# Shaping a minibinder for SecB

How can a small protein hold a surface that mixes exposed backbone, greasy side chains and charges? The site on the bacterial protein-export chaperone SecB offers all three: a strand edge with hydrogen bonds to satisfy, nonpolar helix faces to cover, and acidic and basic groups nearby. Our binder, 73 residues long, starts with its second strand paired along that edge.

Target sequence: MTSKNNKNTAKKDNKEIRVRISKIYETSFFIDLPLLKSDDIETSRANFEVEVGFNLPDNVEGNTFEIKTVVRYHHLPKHDGEDQAINSIRKKVLELSTSNLFEFDDLKEYFSFEEGGLEDKFDVLPILLNVSIGSLRGYLVAKTIGTCLSDYPLPLINIEAFLKSTIDKNKKEEDTSSSTTD

Starting binder: QKNSKYLGKFFLFRFRYEFDENGKLIKITIRFMVFPPEVAKKVLEDVPEEEREELEEYALFEIEVEIEVEAEE

Predicted structure:
């Protein structure tokens, strides 16, 4: 009753991830101060939409993994559904982009680049994304001081849960096609 | 070992903040989308709303979650 449990303990040395942050920097910034000070935003019960994007590298030469981020803030002036704005339902008030460079001792140990995607062998990607959103949040706080946007910081995101939802869908499709056990 | 396979290369989170009559935050809607490499660059660009909505139809995966804000003010 004891045979397989002992062999699983030999895998503990793969818990250590050898990566460091080599550079984090802003790549672009836009803010529409006139719009932010307009009556539509200051006197109305404005709703906001915030988008945060993470762009992964297409390929990697060497051991540097770059994550590009973007955040956009949009003002939603009207959304009761009866009459949408003709060309613009939302208005961009801010855009901020950053680049996050992570240096690995041996990047291929952790990632394989596949057709249109990325294989993450040790769940390293969520860590890099959390670092990248953290740095983006810091830039954003600094850029929005003195504006009403300072009241709308990026929310905390369980990035792991969202990424896992994409993996679970892929595993279910593979299990359905290759396995019939219930 | 966990082999996580991500189908796209661009992950987009969209948060929509909703407020009551007193200006108190009451709901956050989170939409998560994953895009393939061939459209990721265009989704990153500053394009007109119609064009962007058309690009979002190319999402490989989409999920939406609503969070009622009670104690996290």
């Amino acid at each position: 009753m004891t045979s397989k449990n002992n062999k699983n303990t030999a895998k503990k040395d793969n818990k250590e991830i050898r990566v460091r942050i080599s550079k984090i920097y802003e790549t672009s910034f836009f803010i529409d101060l006139p719009l932010l000070k307009s009556d539509d935003i200051e006197t109305s019960r404005a709703n906001f939409e915030v988008e945060v994007g993470f762009n992964l590298p297409d390929n990697v030469e060497g051991n540097t993994f770059e994550i590009k981020t973007v955040v956009r803030y949009h003002h939603l002036p009207k959304h009761d559904g009866e009459d949408q704005a003709i060309n613009s339902i939302r208005k961009k008030v801010l855009e901020l982009s950053t680049s996050n460079l992570f240096e690995f001792d041996d990047l291929k140990e952790y990632f394989s680049f596949e057709e249109g995607g990325l294989e993450d062998k040790f769940d390293v990607l969520p860590i890099l994304l959390n670092v990248s959103i953290g740095s983006l949040r810091g830039y954003l706080v600094a850029k929005t001081i003195g504006t009403c946007l300072s009241d709308y910081p990026l929310p905390l995101i369980n990035i792991e849960a969202f990424l896992k939802s994409t993996i679970d869908k892929n595993k279910k499709e593979e299990d359905t096609s290759s396995s019939t056990t219930d | 070992q966990k082999n996580s396979k991500y189908l796209g290369k661009f992950f987009l989170f969209r948060f929509r903040y909703e407020f009551d009559e007193n200006g108190k935050l009451i709901k956050i809607t989170i939409r998560f989308m994953v895009f393939p490499p061939e459209v990721a660059k265009k989704v990153l660009e500053d394009v007109p709303e119609e064009e962007r909505e058309e690009l979002e139809e190319y999402a490989l995966f989409e999920i939406e979650v609503e969070i009622e804000v009670e104690a996290e003010e």

Every structure and every change in binding described here is predicted, not measured. Each candidate makes one or two swaps in the binder and is compared with the working design, the best so far.

## 1. Lys9→Tyr

According to the structural model, Lys9→Tyr leaves binding about the same. On the binder's second strand, Lys9 forms a salt bridge with target Asp58. Tyrosine gives this up but keeps the backbone pairing with target Leu56. The binder shifts, gaining hydrogen bonds at its Gly8 and losing others near its N-terminus, which may balance out. The starting binder remains the working design.

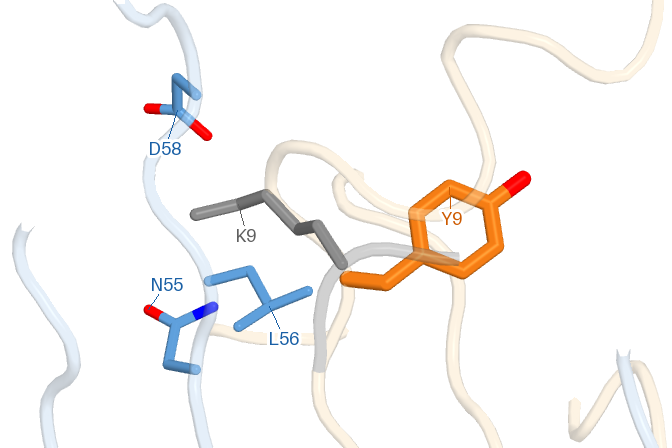
Lys9→Tyr beside target Asn55, Leu56 and Asp58, with the old side chain gray, the new one orange and target residues blue. The close-ups each come from a single predicted structure, whose polar contacts are dashed; a bond that most other predictions lack is treated as absent in the text.

## 2. Tyr6→Phe

The Tyr6→Phe variant is predicted to bind about as tightly as the working design. Without its hydroxyl, this first-strand ring leaves target Asp120 but still covers Leu125, Leu163 and Ile167. The hydroxyl seems dispensable, and the swap is set aside.

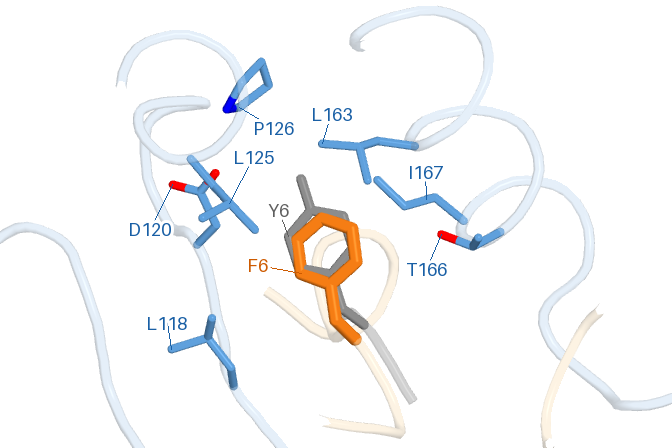
Tyr6→Phe among target Asp120, Leu125, Leu163 and Ile167.

## 3. Phe11→Tyr/Phe32→Leu

For Phe11→Tyr/Phe32→Leu, the predicted verdict is neutral. At second-strand position 11, tyrosine retains target Phe54, Leu56 and Leu163 but loses Leu125 and Leu129. On the third strand, the smaller leucine keeps target Phe162 and loses Thr166. The remaining nonpolar contact apparently suffices, but neither swap is kept.

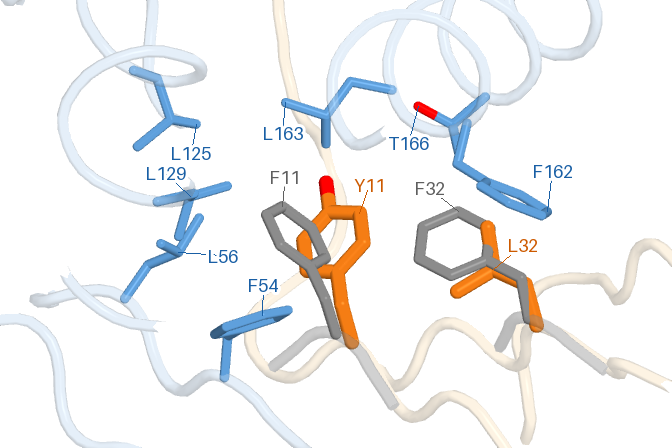
Phe11→Tyr/Phe32→Leu with target Phe54, Leu56, Phe162 and Leu163.

## 4. Tyr6→Met

In the model, Tyr6→Met has little effect on binding. The flexible methionine touches only target Ile167, and the backbone bond to target Leu118 disappears. The contacts do not explain why this costs so little. Tyrosine stays.

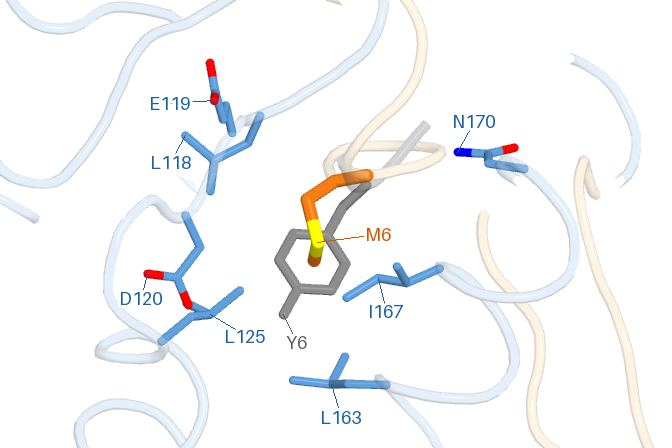
Tyr6→Met near target Leu118, Leu125, Leu163 and Ile167.

## 5. Arg52→Ala/Phe61→His

The Arg52→Ala/Phe61→His variant is expected to bind about as well as the working design. Alanine in the binder's second helix removes both a salt bridge to target Glu51 and a possible repulsion from target Arg90. On the fourth strand, histidine still lies against target Ser165, Thr166 and Lys169, adding a hydrogen bond to the serine. Neither swap carries forward.

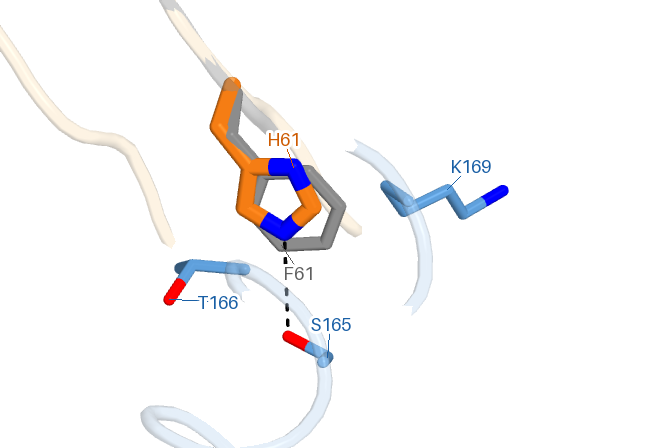
Phe61→His against target Ser165, Thr166 and Lys169.

## 6. Phe10→Ala/Phe32→Tyr

The computed verdict on Phe10→Ala/Phe32→Tyr is neutral. Binder Phe10 lies across target Gly53, Phe54 and Asn55, a stretch that alanine hardly reaches. Tyrosine at 32 holds target Phe162 but not Thr166. Binder Leu44 newly meets target Gly53, perhaps compensating. The working design is unchanged.

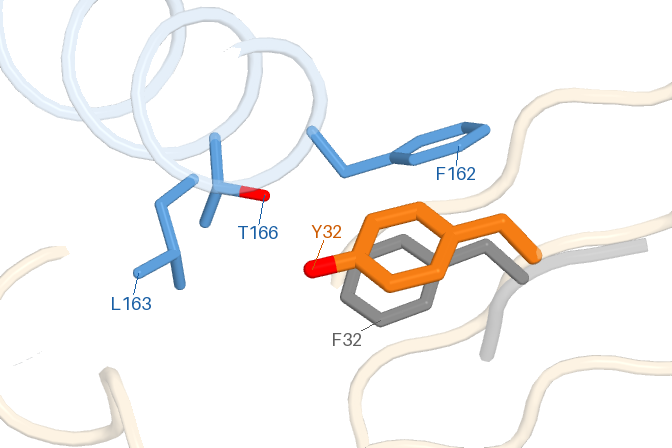
Phe32→Tyr near target Phe162, Leu163 and Thr166.

## 7. Ile63→Trp

The model finds binding essentially unaffected by Ile63→Trp. Both side chains reach from the fourth strand to target Phe162, so the extra bulk finds no new partner. The binder shifts, trading N-terminal hydrogen bonds for new ones at its Gly8. Isoleucine stays.

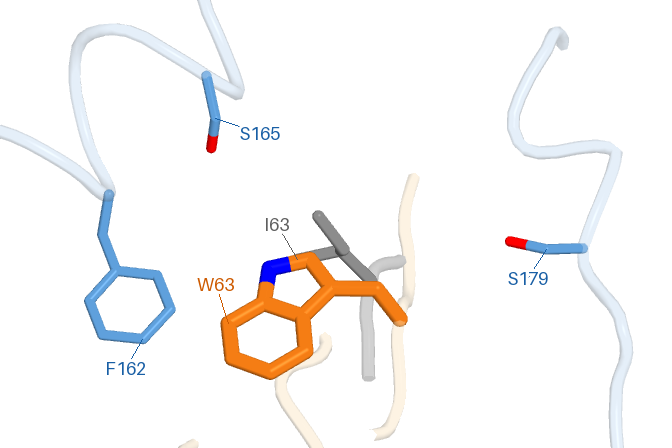
Ile63→Trp beside target Phe162 and Ser165.

## 8. Phe61→Gln

Taken alone, Phe61→Gln may well match the working design in predicted affinity. Glutamine keeps target Thr166 while letting go of Ser165 and Lys169. This fairly polar helix surface seems not to need a ring, though the swap is not adopted.

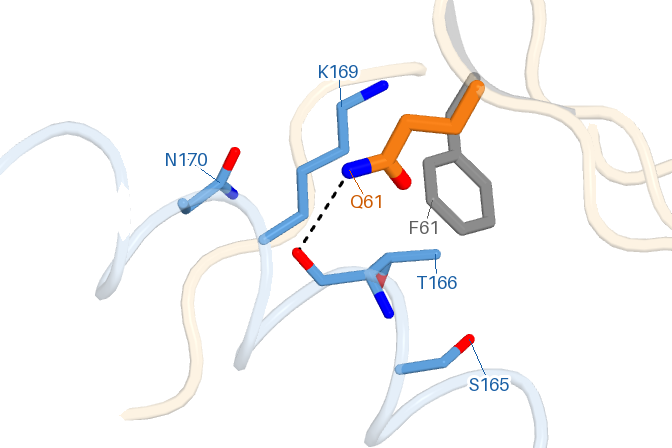
Phe61→Gln near target Ser165, Thr166 and Lys169.

## 9. Tyr17→Pro

For Tyr17→Pro, the predicted verdict is a gain. Late in the second strand, tyrosine touches target Val50 and hydrogen-bonds to the backbone of target Pro153. Proline rests against target Phe48 instead. Binder Phe19 and Gly23 also pick up target Asn47 and Arg45, respectively, although binder Arg14 loses its salt bridge to target Glu49. Proline's rigid ring may redirect the chain beyond the paired stretch into a better fit. This becomes the working design.

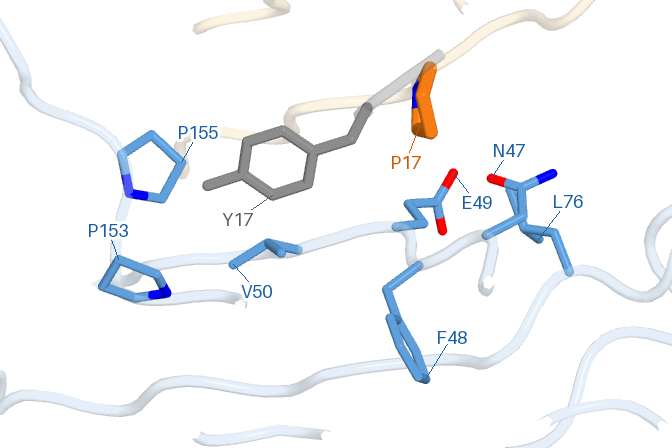
Tyr17→Pro with target Phe48, Val50 and Pro153.

## 10. Gln1→Glu

According to the model, Gln1→Glu makes little difference to binding. The terminal glutamine only grazes target Ile167, and glutamate only grazes target Lys121. A loose chain end probably cannot hold a charge pair steady, and the swap is dropped.

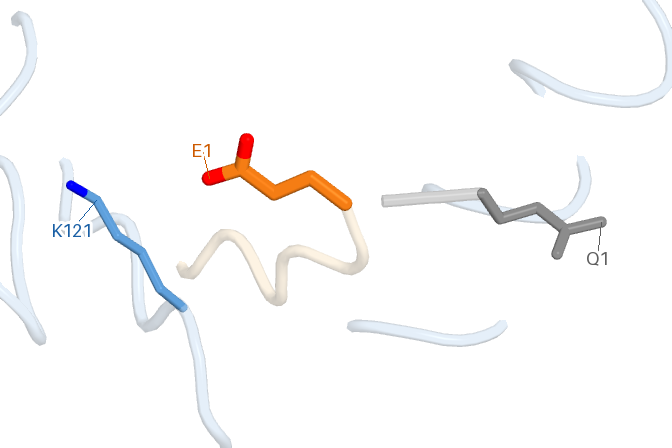
Gln1→Glu near target Lys121, with the old binder laid onto the new pose.

## 11. Arg52→Glu/Glu62→Gln

The Arg52→Glu/Glu62→Gln variant is predicted to bind less tightly than the working design. Reversing the charge at 52 creates a salt bridge with target Arg90 but puts an acid beside target Glu51. Binder Glu49 also loses its own bridge to that arginine. Position 62 has no lasting target contact either way. Since alanine at 52 was tolerated, the added acid is a plausible cause, but the swaps are not tested apart. Both are discarded.

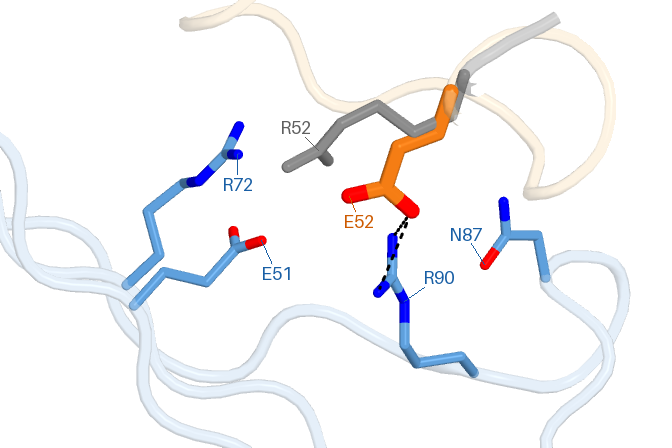
Arg52→Glu among target Glu51, Arg72 and Arg90.

## 12. Lys5→Val/Phe15→Ile

The computed verdict on Lys5→Val/Phe15→Ile is a gain. On the first strand, lysine hardly engages the target, whereas valine settles against target Gly117 and Glu119. Isoleucine at 15 loses side-chain contact with target Val50 but keeps the backbone pairing there and still touches Pro155 and Ile157. Binder Tyr6 regains target Asp120 and Ile167. Both new residues are β-branched and suit strands, which may help, but neither can claim the credit alone. Both enter the working design.

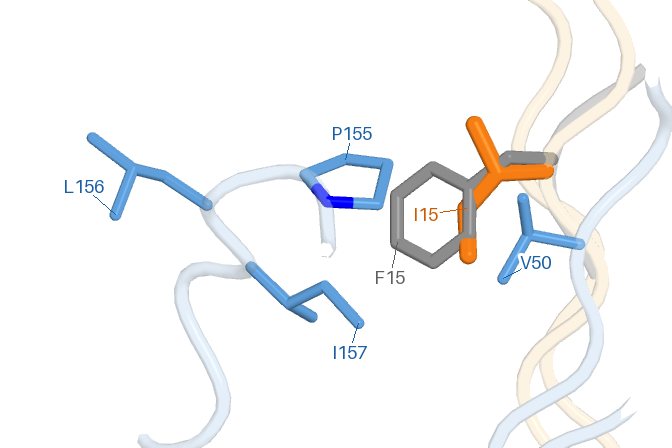
Phe15→Ile beside target Val50, Pro155 and Ile157.

## 13. Phe11→Ile

In the structural model, Phe11→Ile decreases binding. Phenylalanine spans target Phe54, Leu56, Leu129 and Leu163, while isoleucine reaches only Phe54. The backbone pairing survives, so the likely cause is an underfilled hydrophobic pocket. This fits the tolerance of tyrosine, another long aromatic side chain. Phenylalanine stays.

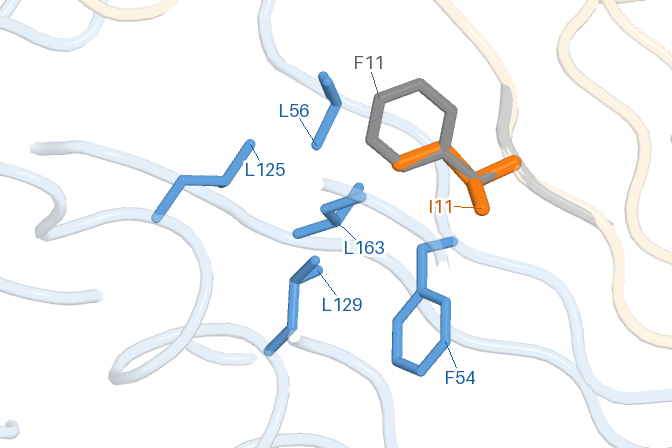
Phe11→Ile among target Phe54, Leu56, Leu129 and Leu163.

## 14. Leu12→Phe/Phe61→Tyr

The Leu12→Phe/Phe61→Tyr variant is predicted to bind less tightly than the working design. On the second strand, phenylalanine presses on target Glu51, which leucine only brushes. Tyrosine at 61 adds hydrogen bonds to target Ser165 and contact with Lys169. These added contacts do not explain the loss, nor show which swap is responsible. Neither is kept.

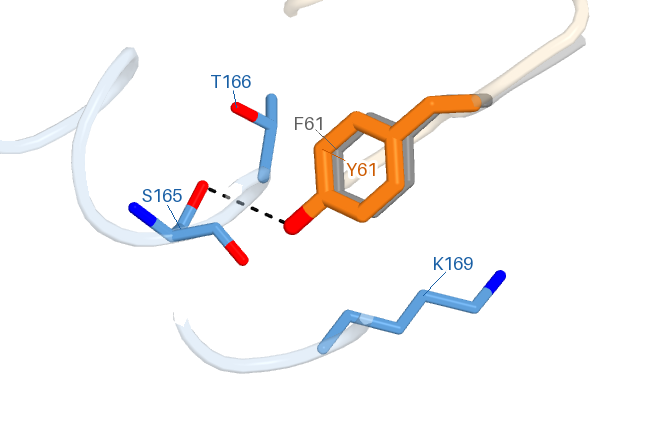
Phe61→Tyr against target Ser165, Thr166 and Lys169.

## 15. Leu44→Met

For Leu44→Met, the predicted verdict is a gain. From the binder's first helix, leucine touches target Asn55 and Val70. Methionine exchanges Val70 for Lys68 and preserves the backbone hydrogen bond to target Arg72. Its longer, unbranched chain may lie more comfortably along the lysine's hydrocarbon stem. Methionine joins the working design.

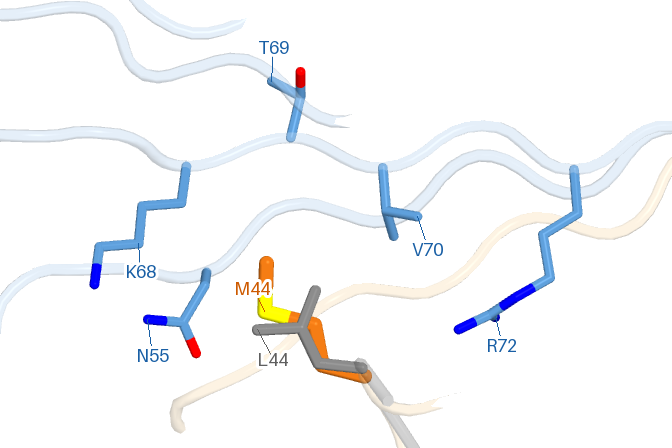
Leu44→Met with target Asn55, Lys68, Val70 and Arg72.

## 16. Lys9→Pro/Val43→Ala

According to the model, Lys9→Pro/Val43→Ala sharply decreases binding. Proline keeps one backbone bond to target Leu56 but loses a second hydrogen bond to it, along with the salt bridge to target Asp58. In the first helix, valine and alanine alike only skim target Arg72. The contacts point toward position 9, though this pair cannot settle the matter. Both swaps are rejected.

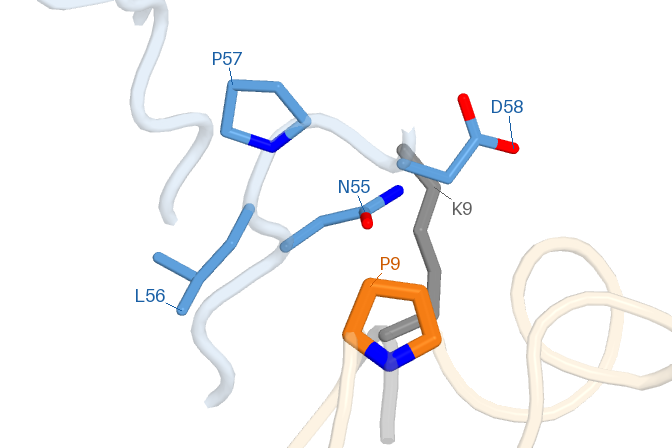
Lys9→Pro beside target Asn55, Leu56 and Asp58.

## 17. Lys9→Pro

Taken alone, Lys9→Pro is predicted to bind far less tightly than the working design, so it suffices for the previous loss. The same bonds vanish, and binder Phe10 again leaves target Val70. Tyrosine gave up the salt bridge at no net cost, which suggests a backbone problem: proline has no amide hydrogen and may distort the strand where pairing begins. Lysine stays.

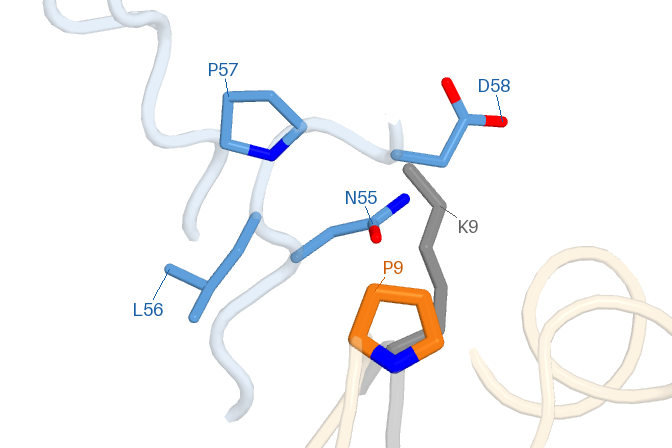
Lys9→Pro with target Leu56, Pro57 and Asp58.

## What SecB wants from a binder

The best design overall is candidate 15, carrying Lys5→Val/Phe15→Ile/Tyr17→Pro/Leu44→Met. It is predicted to bind far better than the starting binder, with a confidently modelled interface.

Final binder: QKNSVYLGKFFLFRIRPEFDENGKLIKITIRFMVFPPEVAKKVMEDVPEEEREELEEYALFEIEVEIEVEAEE

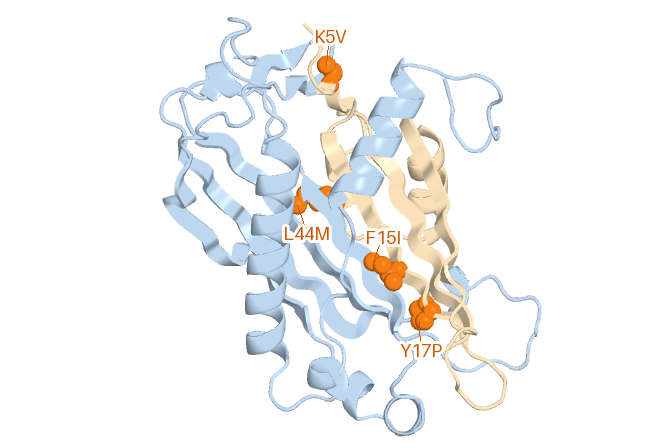
The final complex, with the target pale blue, the binder pale orange and the side chains that differ from the start as orange spheres.

The predictions favor an intact strand in which binder positions 9, 11, 13 and 15 pair with target Leu56, Phe54, Val52 and Val50. Position 11 calls for a large aromatic side chain to reach the target's leucines. Binder Phe13, Ile30, Phe32, Ile63 and Val65 gather around target Phe162, although only 32 and 63 were varied, and both accept other bulky side chains.

Around this core, the predictions favor valine at binder position 5 together with isoleucine at 15, proline at 17 and flexible methionine at 44. Positions 1 and 6 appear tolerant, and 61 accepts glutamine. They disfavor proline at 9 most strongly, then a shorter branched side chain at 11, and the pairs Arg52→Glu/Glu62→Gln and Leu12→Phe/Phe61→Tyr. Proline's predicted value thus depends on its place: it helps just beyond the paired strand and harms within it.